Tuning a Minibinder Against a Catenibacterium Tetratricopeptide Repeat Protein

The target is a tetratricopeptide repeat protein from Catenibacterium, possibly just one domain of it.

Target sequence: MIKEDTLLKMIRDAINSNDYDLAVYLTQQLYAFYKETLGENHSDTLNTLDDLSNYCDELGDYNQAIQCGLQVYEISKQVLGLHHQDTLARLNNLAAYYAHAGDHHQAIELFLRAYNTEKEILGKYQSYTLQ

Starting binder sequence: MSKPQKEALEIMEELNISPKELAEIFYKIAKKAKKNATPSPAGRDSSEETLMSQEEKLKLLKKVL

The two are predicted to dock like this:
């Protein structure tokens, strides 16, 4: 099969050409490879799934973007924790996919969850540092 | 109704904006607040964004929150 390095270059070239159909196809292959070789919870596997969700969104396939985005968010929450920056970034991405799909109420709900979680983190940090 | 849903309704009433408009504001804030040095794909930033300034967005959000 295609070597990992070659696949990464092909994905990058597809993105540079705005060929999101090809980018989605190739990134699915990379995701399957990482999932099998590194495991579902590995950072490279999660980053690849996150990329896949973004490319689906760029293609206008919002249903697939939401499915991938939800999966990467849920795993990130479990593995990295609710307060991890990657978890919050992926939550914001998922909210953006809902917004693009026209589900603005769902998008707002998720954006506010991320915002309120970040505000909670800042409040905890301020309380700790003031002691 | 969930706490974020109640909060969203209050924000929309206070600012007199639609759900679509509020989602767009949050989307722009989330996109601009991405300070983590995640390598962007290809480093390409084709910015045709002539949208509300970050200060205006923060001011609106702080006014409600």
């Amino acid at each position: 099969m295609i070597k990992e390095d070659t696949l990464l270059k092909m994905i990058r070239d597809a993105i540079n050409s705005n060929d999101y159909d090809l980018a989605v196809y190739l990134t699915q292959q990379l995701y399957a490879f990482y999932k099998e070789t590194l495991g579902e919870n590995h950072s490279d596997t999660l980053n690849t799934l996150d990329d896949l969700s973004n490319y689906c969104d760029e293609l206008g396939d919002y249903n697939q973007a939401i499915q991938c985005g939800l999966q990467v968010y849920e795993i990130s929450k479990q593995v990295l924790g609710l307060h991890h920056q990657d978890t919050l970034a992926r939550l914001n991405n998922l909210a953006a996919y809902y917004a693009h799909a026209g589900d603005h109420h769902q998008a707002i709900e998720l954006f506010l969850r991320a915002y309120n979680t970040e505000k909670e983190i800042l409040g905890k940090y301020q309380s700790y540092t003031l002691q | 109704m969930s706490k974020p849903q109640k909060e969203a309704l209050e924000i929309m009433e206070e600012l007199n904006i639609s759900p679509k408009e509020l989602a767009e504001i949050f989307y722009k804030i989330a996109k601009k607040a991405k300070k983590n040095a995640t390598p962007s794909p290809a480093g390409r930033d084709s910015s045709e964004e002539t949208l509300m300034s970050q200060e205006e967005k923060l001011k609106l959000l702080k006014k409600v929150l």

Every structure and binding outcome here is a computed prediction, and none has been measured in an experiment.

Step 1. If p.Phe26Leu/p.Ala42Leu were made in the binder, would binding suffer? Result: No, it is predicted to improve. On the binder's second helix, Phe26 rests against the target's Phe111 and Leu112. Leu26 keeps both and also reaches Ile108, so a branched aliphatic side chain may suit this hydrophobic patch. Loop position 42 only grazes the target before and after. The binder also shifts, and its Leu65 gains contact with the target's Leu112 and a backbone hydrogen bond to Lys119. Both substitutions enter the parent sequence, the best design so far.

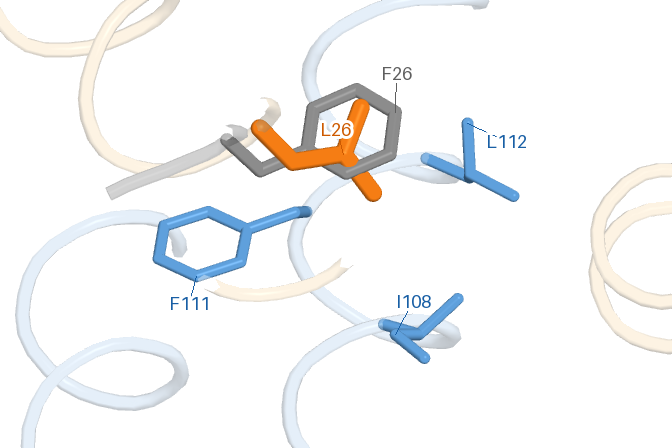
Binder substitution p.Phe26Leu beside target Ile108, Phe111 and Leu112, with the old side chain gray, the new one orange and target residues blue. These views use one predicted model apiece and draw its polar contacts as dashes; the description keeps to bonds found in a majority of the models.

Step 2. What's the binding outcome of p.Lys20Gln/p.Leu65Ile? Result: A predicted reduction. Gln20, on the second helix, lies against the target's His104 as lysine does. At the binder's tail, Ile65 keeps the target's Tyr115 but loses Leu112 and the backbone hydrogen bond to Lys119 as the binder moves. Isoleucine branches closer to the backbone than leucine and may fit less well, though Gln20 could share the blame. The parent sequence stays.

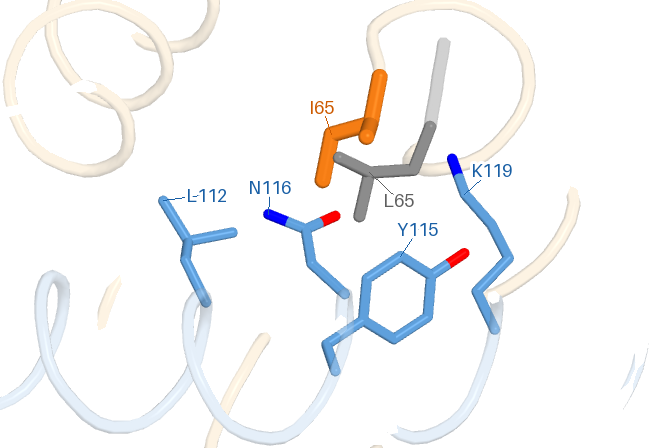
Binder substitution p.Leu65Ile with target Leu112, Tyr115, Asn116 and Lys119.

Step 3. Is p.Pro4Ala/p.Lys20Tyr worth making? Result: Probably not; binding is predicted to fall sharply. In the parent sequence, Pro4 on the first helix touches the target's Glu109, and Lys20 touches the target's His104. The variant cannot be placed reliably on the target, so there are no new contacts to read. Losing proline's rigid ring or adding tyrosine's bulk could each be responsible. Neither is kept.

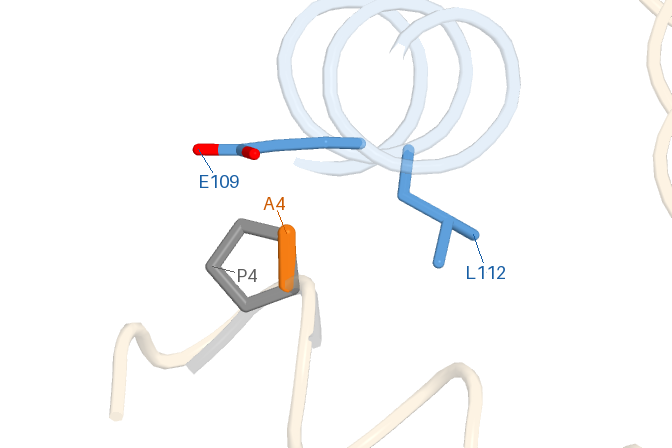
Binder substitution p.Pro4Ala with target Glu109 and Leu112.

Step 4. Would p.Glu7Gln/p.Arg44Asn/p.Glu55Lys be a step backward? Result: No, it is predicted to be a large step forward. Gln7, on the first helix, hydrogen bonds to the target's Asn116 just as glutamate does. Loop residue Asn44 gives up arginine's packing and hydrogen bond with the target's His100, and position 55 on the third helix makes no lasting contact either way. The binder resettles, bringing its Gln5 against the target's Glu109. These contacts hardly explain so large a gain, although shedding negative charge may help against an acidic target. All three join the parent sequence.

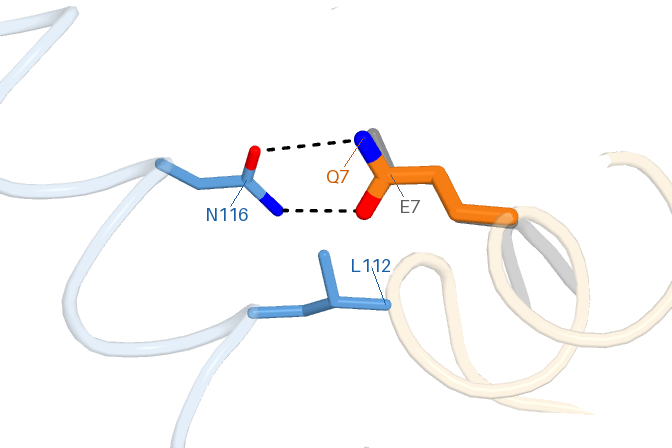
Binder substitution p.Glu7Gln with target Leu112 and Asn116.

Step 5. If p.Gln7Met/p.Tyr27Glu were made, would binding suffer? Result: Yes, badly, according to the prediction. Met7 lies against the target's Leu112, Tyr115 and Asn116, but the hydrogen bond to Asn116 is gone. On the second helix, Glu27 keeps tyrosine's contacts with the target's Ala96 and Phe111 and adds a hydrogen bond to His100, while binder Leu65 loses its bond to target Lys119. Placing a charge against nonpolar side chains probably costs more than the new bond returns, though the two substitutions cannot be separated. Both are dropped.

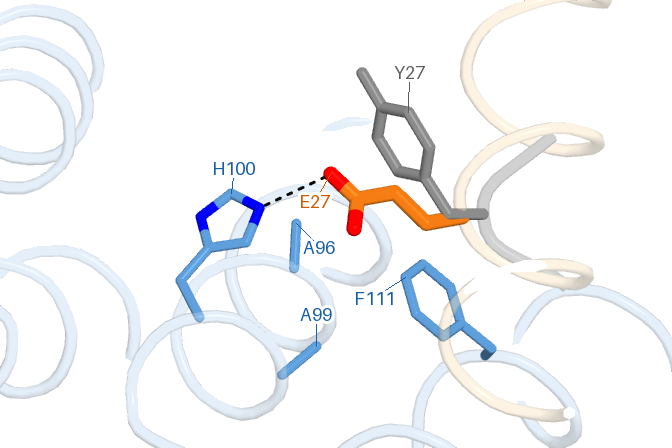
Binder substitution p.Tyr27Glu with target Ala96, Ala99, His100 and Phe111.

Step 6. What does p.Glu49Ala/p.Lys57Ile/p.Lys59Glu do to binding? Result: The prediction is a reduction. Position 49 sits in a loop and positions 57 and 59 on the third helix, and none holds a lasting contact with the target before or after. The binder shifts and its Gln5 leaves the target's Glu109, so any effect seems indirect, perhaps through the binder's own fold. The parent sequence is unchanged.

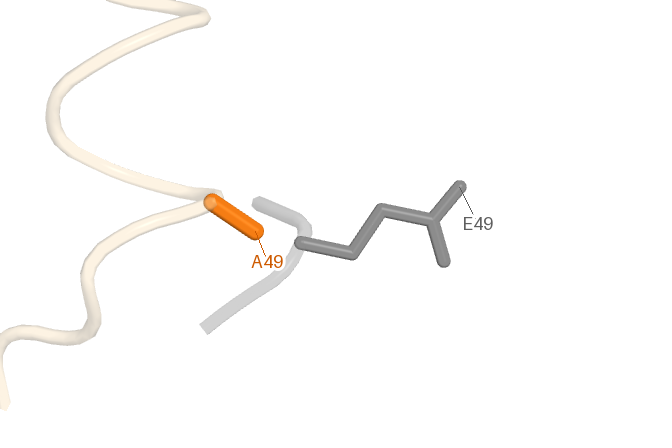
Binder substitution p.Glu49Ala, with the old binder overlaid on the new pose and no target residue near enough to draw.

Step 7. Is p.Pro4Arg/p.Pro19Glu/p.Lys34Val worth a try? Result: Probably not; a steep fall in binding is expected. Arg4 forms a salt bridge with the target's Glu109 and reaches Leu112, but also brings its positive charge close to the target's Arg113. On the second helix, Glu19 adds a hydrogen bond to proline's contact with target His105 and reaches Ile108, whereas Val34 loses lysine's contact with target Ala89 and only brushes Asn92. Charge repulsion, the shortened side chain at 34 or the loss of prolines near the helix starts may outweigh the new bonds. None is carried forward.

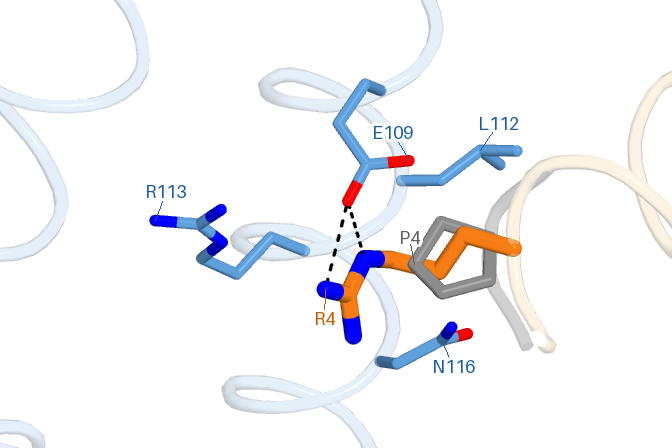
Binder substitution p.Pro4Arg with target Glu109, Leu112, Arg113 and Asn116.

Step 8. Would p.Ser40His/p.Leu42Ala set this binder back? Result: No, the prediction is more like standing still. In the binder's loop, Ser40 skims the target's His100, and Leu42 skims Ala99 and His100. Neither replacement keeps a stable contact. Since Leu42 appears dispensable here, Leu26 becomes the likelier source of the gain in step 1. The parent sequence is retained.

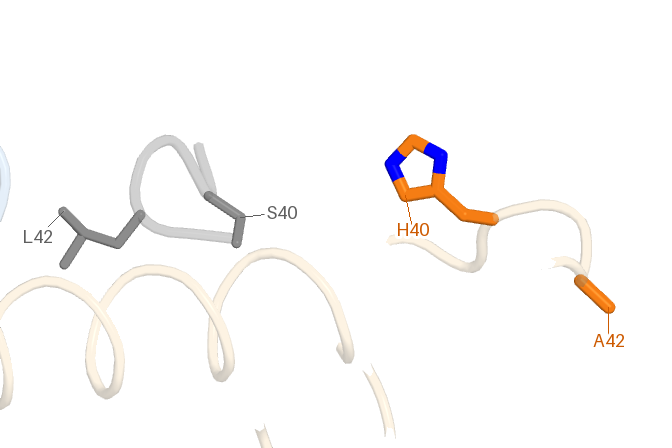
Binder substitutions p.Leu42Ala and p.Ser40His, with the old binder overlaid on the new pose and no target residue near enough to draw.

Step 9. If p.Gln7Glu/p.Leu26Phe were made, would binding suffer? Result: Yes, a large loss is predicted. Both substitutions restore starting residues. Glu7 still hydrogen bonds to the target's Asn116 but brings back a negative charge, while Phe26 keeps the target's Phe111 and Leu112 and loses Ile108. The result suggests that at least one of Gln7 and Leu26 contributes to the earlier gains, and both stay in the parent sequence.

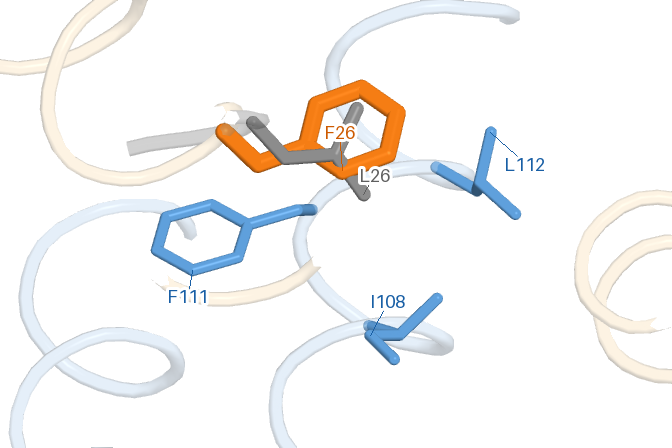
Binder substitution p.Leu26Phe with target Ile108, Phe111 and Leu112.

Step 10. What's the binding outcome of p.Met12Leu/p.Leu26Tyr/p.Leu42Tyr? Result: A severe predicted reduction, with no dependable placement of the binder. In the parent sequence, Met12 on the first helix has no lasting target contact and Leu42 makes only a glancing one, while Leu26 nestles against the target's Ile108, Phe111 and Leu112. Tyr26 is therefore the main suspect, since it would push a large ring and a polar hydroxyl into that patch. All three are discarded.

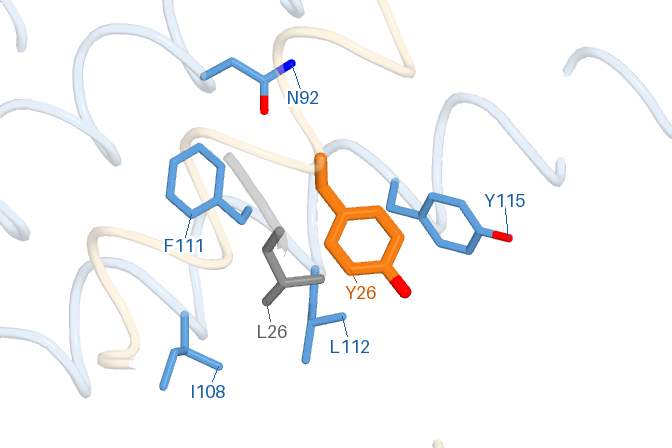
Binder substitution p.Leu26Tyr, with the variant overlaid on the earlier design's pose, beside target Asn92, Ile108, Phe111, Leu112 and Tyr115.

Step 11. Is p.Pro19Val/p.Leu26Phe worth making? Result: Probably not; predicted binding drops a long way. Val19 extends proline's contact with the target's His105 to His104 and Ile108. In the shifted complex, Phe26 touches the target's Ile108, Phe111 and Leu112, just as leucine does. These contacts do not explain the loss, and they show that merely reaching Ile108 is no guarantee of a good fit. The parent sequence stands.

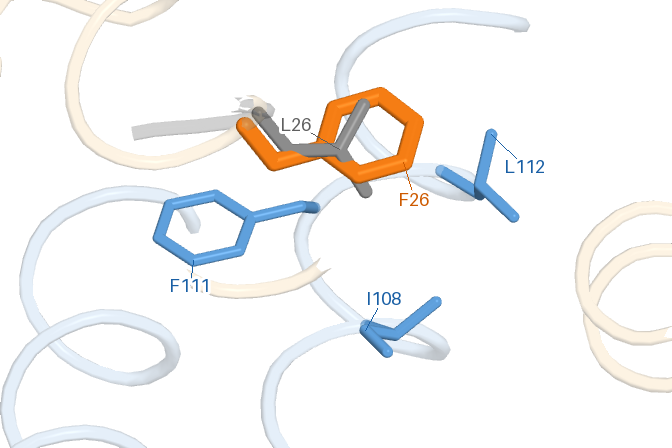
Binder substitution p.Leu26Phe alongside target Ile108, Phe111 and Leu112.

Step 12. Would p.Tyr27Leu/p.Ala30Trp be a step backward? Result: No, a step forward is predicted. Leu27 preserves tyrosine's contacts with the target's Ala96 and Phe111. A turn further along the second helix, Ala30 touches only the target's Asn92 and Phe111, whereas Trp30 also spreads over Ala89 and Asn93 and hydrogen bonds to Asn93. Tryptophan offers a broad ring and an NH donor, which plausibly suits this partly polar surface. As the binder adjusts, its Lys3, Pro4 and Ile11 meet the target's Asn116, Arg113 and Leu112, respectively. Both substitutions pass into the parent sequence.

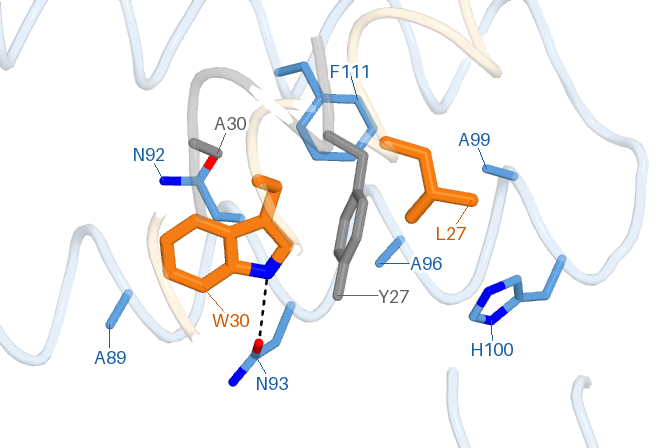
Binder substitutions p.Ala30Trp and p.Tyr27Leu with target Ala89, Asn92, Asn93, Ala96, Ala99, His100 and Phe111.

Step 13. If p.Trp30Ala/p.Lys57Ile were made, would binding suffer? Result: Yes, it is expected to weaken. Ala30 retains only the target's Phe111, surrendering Ala89, Asn92 and the hydrogen-bonded Asn93. Position 57 has no lasting target contact as either residue. The missing tryptophan is the natural explanation, but Ile57 also appears in the loss at step 6 and cannot be cleared. Neither is adopted.

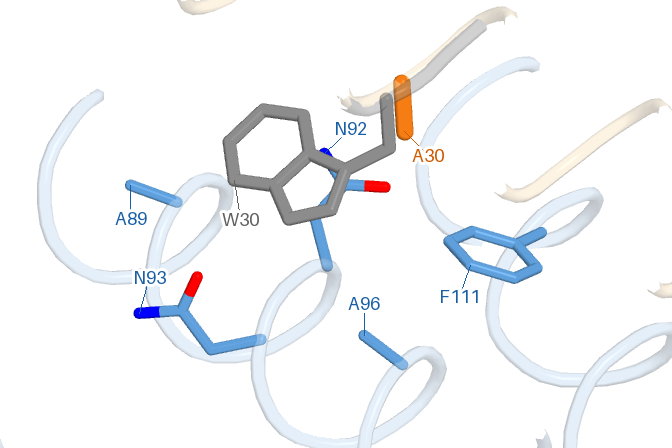
Binder substitution p.Trp30Ala with target Ala89, Asn92, Asn93, Ala96 and Phe111.

Step 14. What's the binding outcome of p.Glu49Ala/p.Lys59Glu? Result: No meaningful shift is predicted. Neither position engages the target steadily before or after, and binder Lys3 slips off target Asn116 at little apparent cost. This is step 6 without p.Lys57Ile, which points to Ile57 as the trouble there, although the parent sequence has changed in between. The pair is not kept.

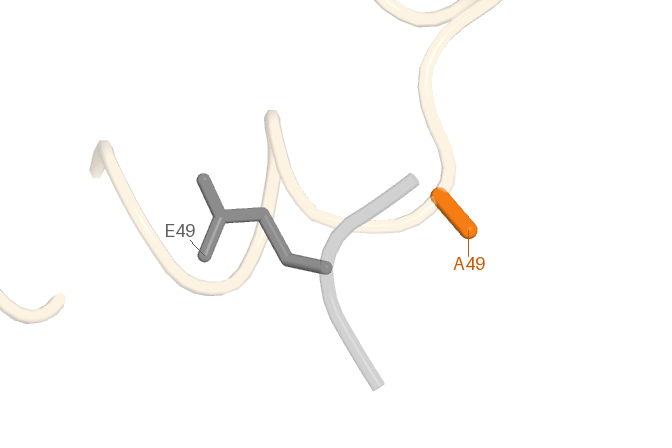
Binder substitution p.Glu49Ala, shown with the old binder superposed on the new pose and no target residue within drawing distance.

Step 15. Is p.Leu22Val/p.Leu27Ile worth a try? Result: Probably not; binding is predicted to fall heavily. Val22, on the second helix, still touches the target's Ile108, and Ile27 keeps the target's Phe111 while trading Ala96 for Ala99. Binder Ala23 loses target Ile108, and binder Lys34 loses a hydrogen bond to target Asn93. Both new side chains branch at the beta carbon, which favors helices less than leucine does and may upset the seating of this one. The leucines remain.

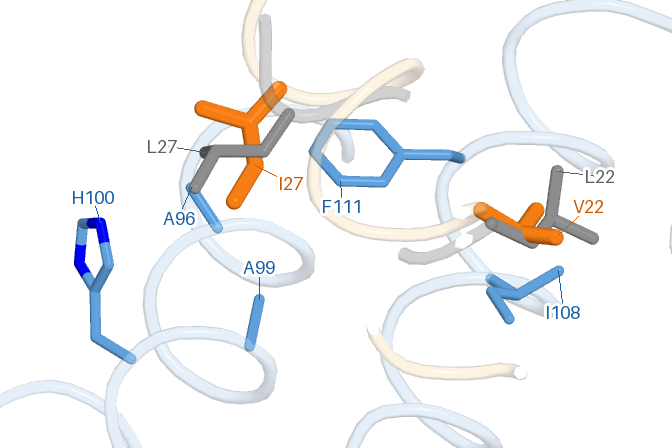
Binder substitutions p.Leu27Ile and p.Leu22Val with target Ala96, Ala99, His100, Ile108 and Phe111.

Step 16. Would p.Leu26Phe/p.Leu27Phe set the binder back? Result: No, predicted binding stays about level. Phe26 keeps the target's Phe111 and Leu112 but loses Ile108, while Phe27 keeps the target's Ala96 and exchanges Phe111 for His100. The binder shifts as well. Phe26 accompanies large losses in steps 9 and 11, so its cost seems to depend on its surroundings, which now include Phe27 and Trp30. With no gain, the parent sequence stays.

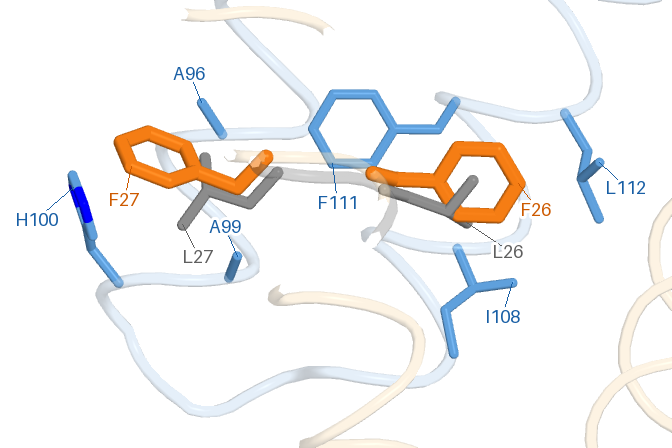
Binder substitutions p.Leu27Phe and p.Leu26Phe with target Ala96, Ala99, His100, Ile108, Phe111 and Leu112.

Step 17. If p.Ala23Ile/p.Leu26Ala were made, would binding suffer? Result: Yes, the modelled loss is large. On the second helix, Ile23 adds the target's Ala107 to alanine's contacts with His104 and Ile108. Ala26 keeps only the target's Phe111, letting go of Ile108 and Leu112. The binder moves, with its Ser2 and Gln5 finding new hydrogen bonds while its Lys3, Pro4 and Pro19 lose contacts. A gap at 26, crowding at 23, or both could be responsible. Neither is kept.

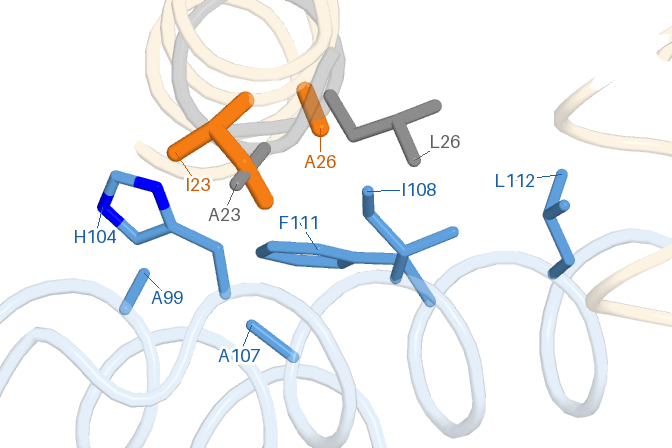
Binder substitutions p.Ala23Ile and p.Leu26Ala with target Ala99, His104, Ala107, Ile108, Phe111 and Leu112.

Step 18. What does p.Gln7Glu/p.Trp30Ala/p.Glu49Ala do to binding? Result: A reduction is predicted. Glu7 preserves the hydrogen bond to the target's Asn116, and position 49 remains without a lasting contact. Ala30 again holds only the target's Phe111, losing Ala89, Asn92 and Asn93. This loss resembles that of step 13 without involving Ile57, which strengthens the case for Trp30, though Glu7 may contribute. The parent sequence is retained.

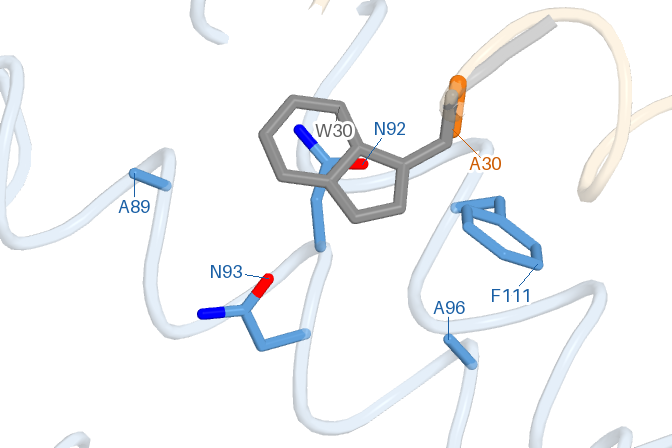
Binder substitution p.Trp30Ala alongside target Ala89, Asn92, Asn93, Ala96 and Phe111.

The best design overall is the one from step 12, carrying p.Glu7Gln/p.Phe26Leu/p.Tyr27Leu/p.Ala30Trp/p.Ala42Leu/p.Arg44Asn/p.Glu55Lys. It is predicted to bind far better than the starting binder, and its interface is modelled with confidence.

Final binder sequence: MSKPQKQALEIMEELNISPKELAEILLKIWKKAKKNATPSPLGNDSSEETLMSQKEKLKLLKKVL

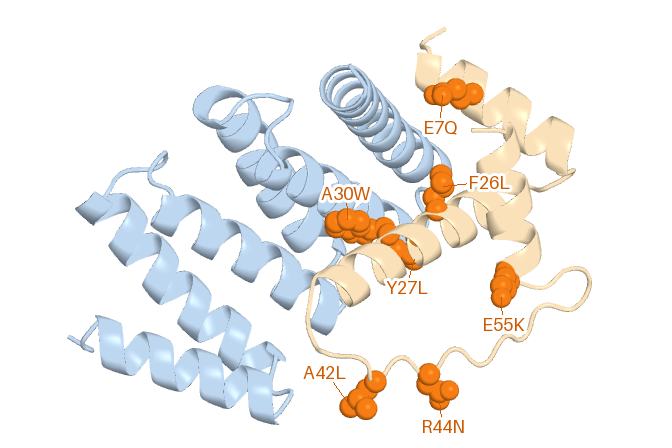
The whole final complex, with the target pale blue, the binder pale orange and side chains that differ from the start as orange spheres.

For this target, the predictions favor a binder whose second helix lays nonpolar side chains across the target's Ala96, Ile108, Phe111 and Leu112. The favored binder residues are leucines at 22, 26 and 27, a small alanine at 23, and a tryptophan at 30 that covers the target's Ala89 and Asn92 and hydrogen bonds to Asn93, as binder Lys34 also does. Around this core, the preferred design uses neutral Gln7 to hydrogen bond with target Asn116, Pro4 against target Glu109 and Arg113, Pro19 and Lys20 against target His105 and His104, and Ile11 and Leu65 against target Leu112. Binder positions 40, 42, 49 and 59 appear to have some freedom.

Because the substitutions come in groups, the warnings are inferences. The predictions disfavor tyrosine or alanine at binder position 26, where phenylalanine is tolerated in only one of the later combinations. They also argue against a charge at 27, beta-branched residues at 22, 23, 27 or 65, shrinking Trp30, replacing Pro4 or Pro19, and isoleucine at 57. Extra contacts and hydrogen bonds turn up in several designs with weaker predicted binding, so a well-fitted hydrophobic core appears to be the better guide.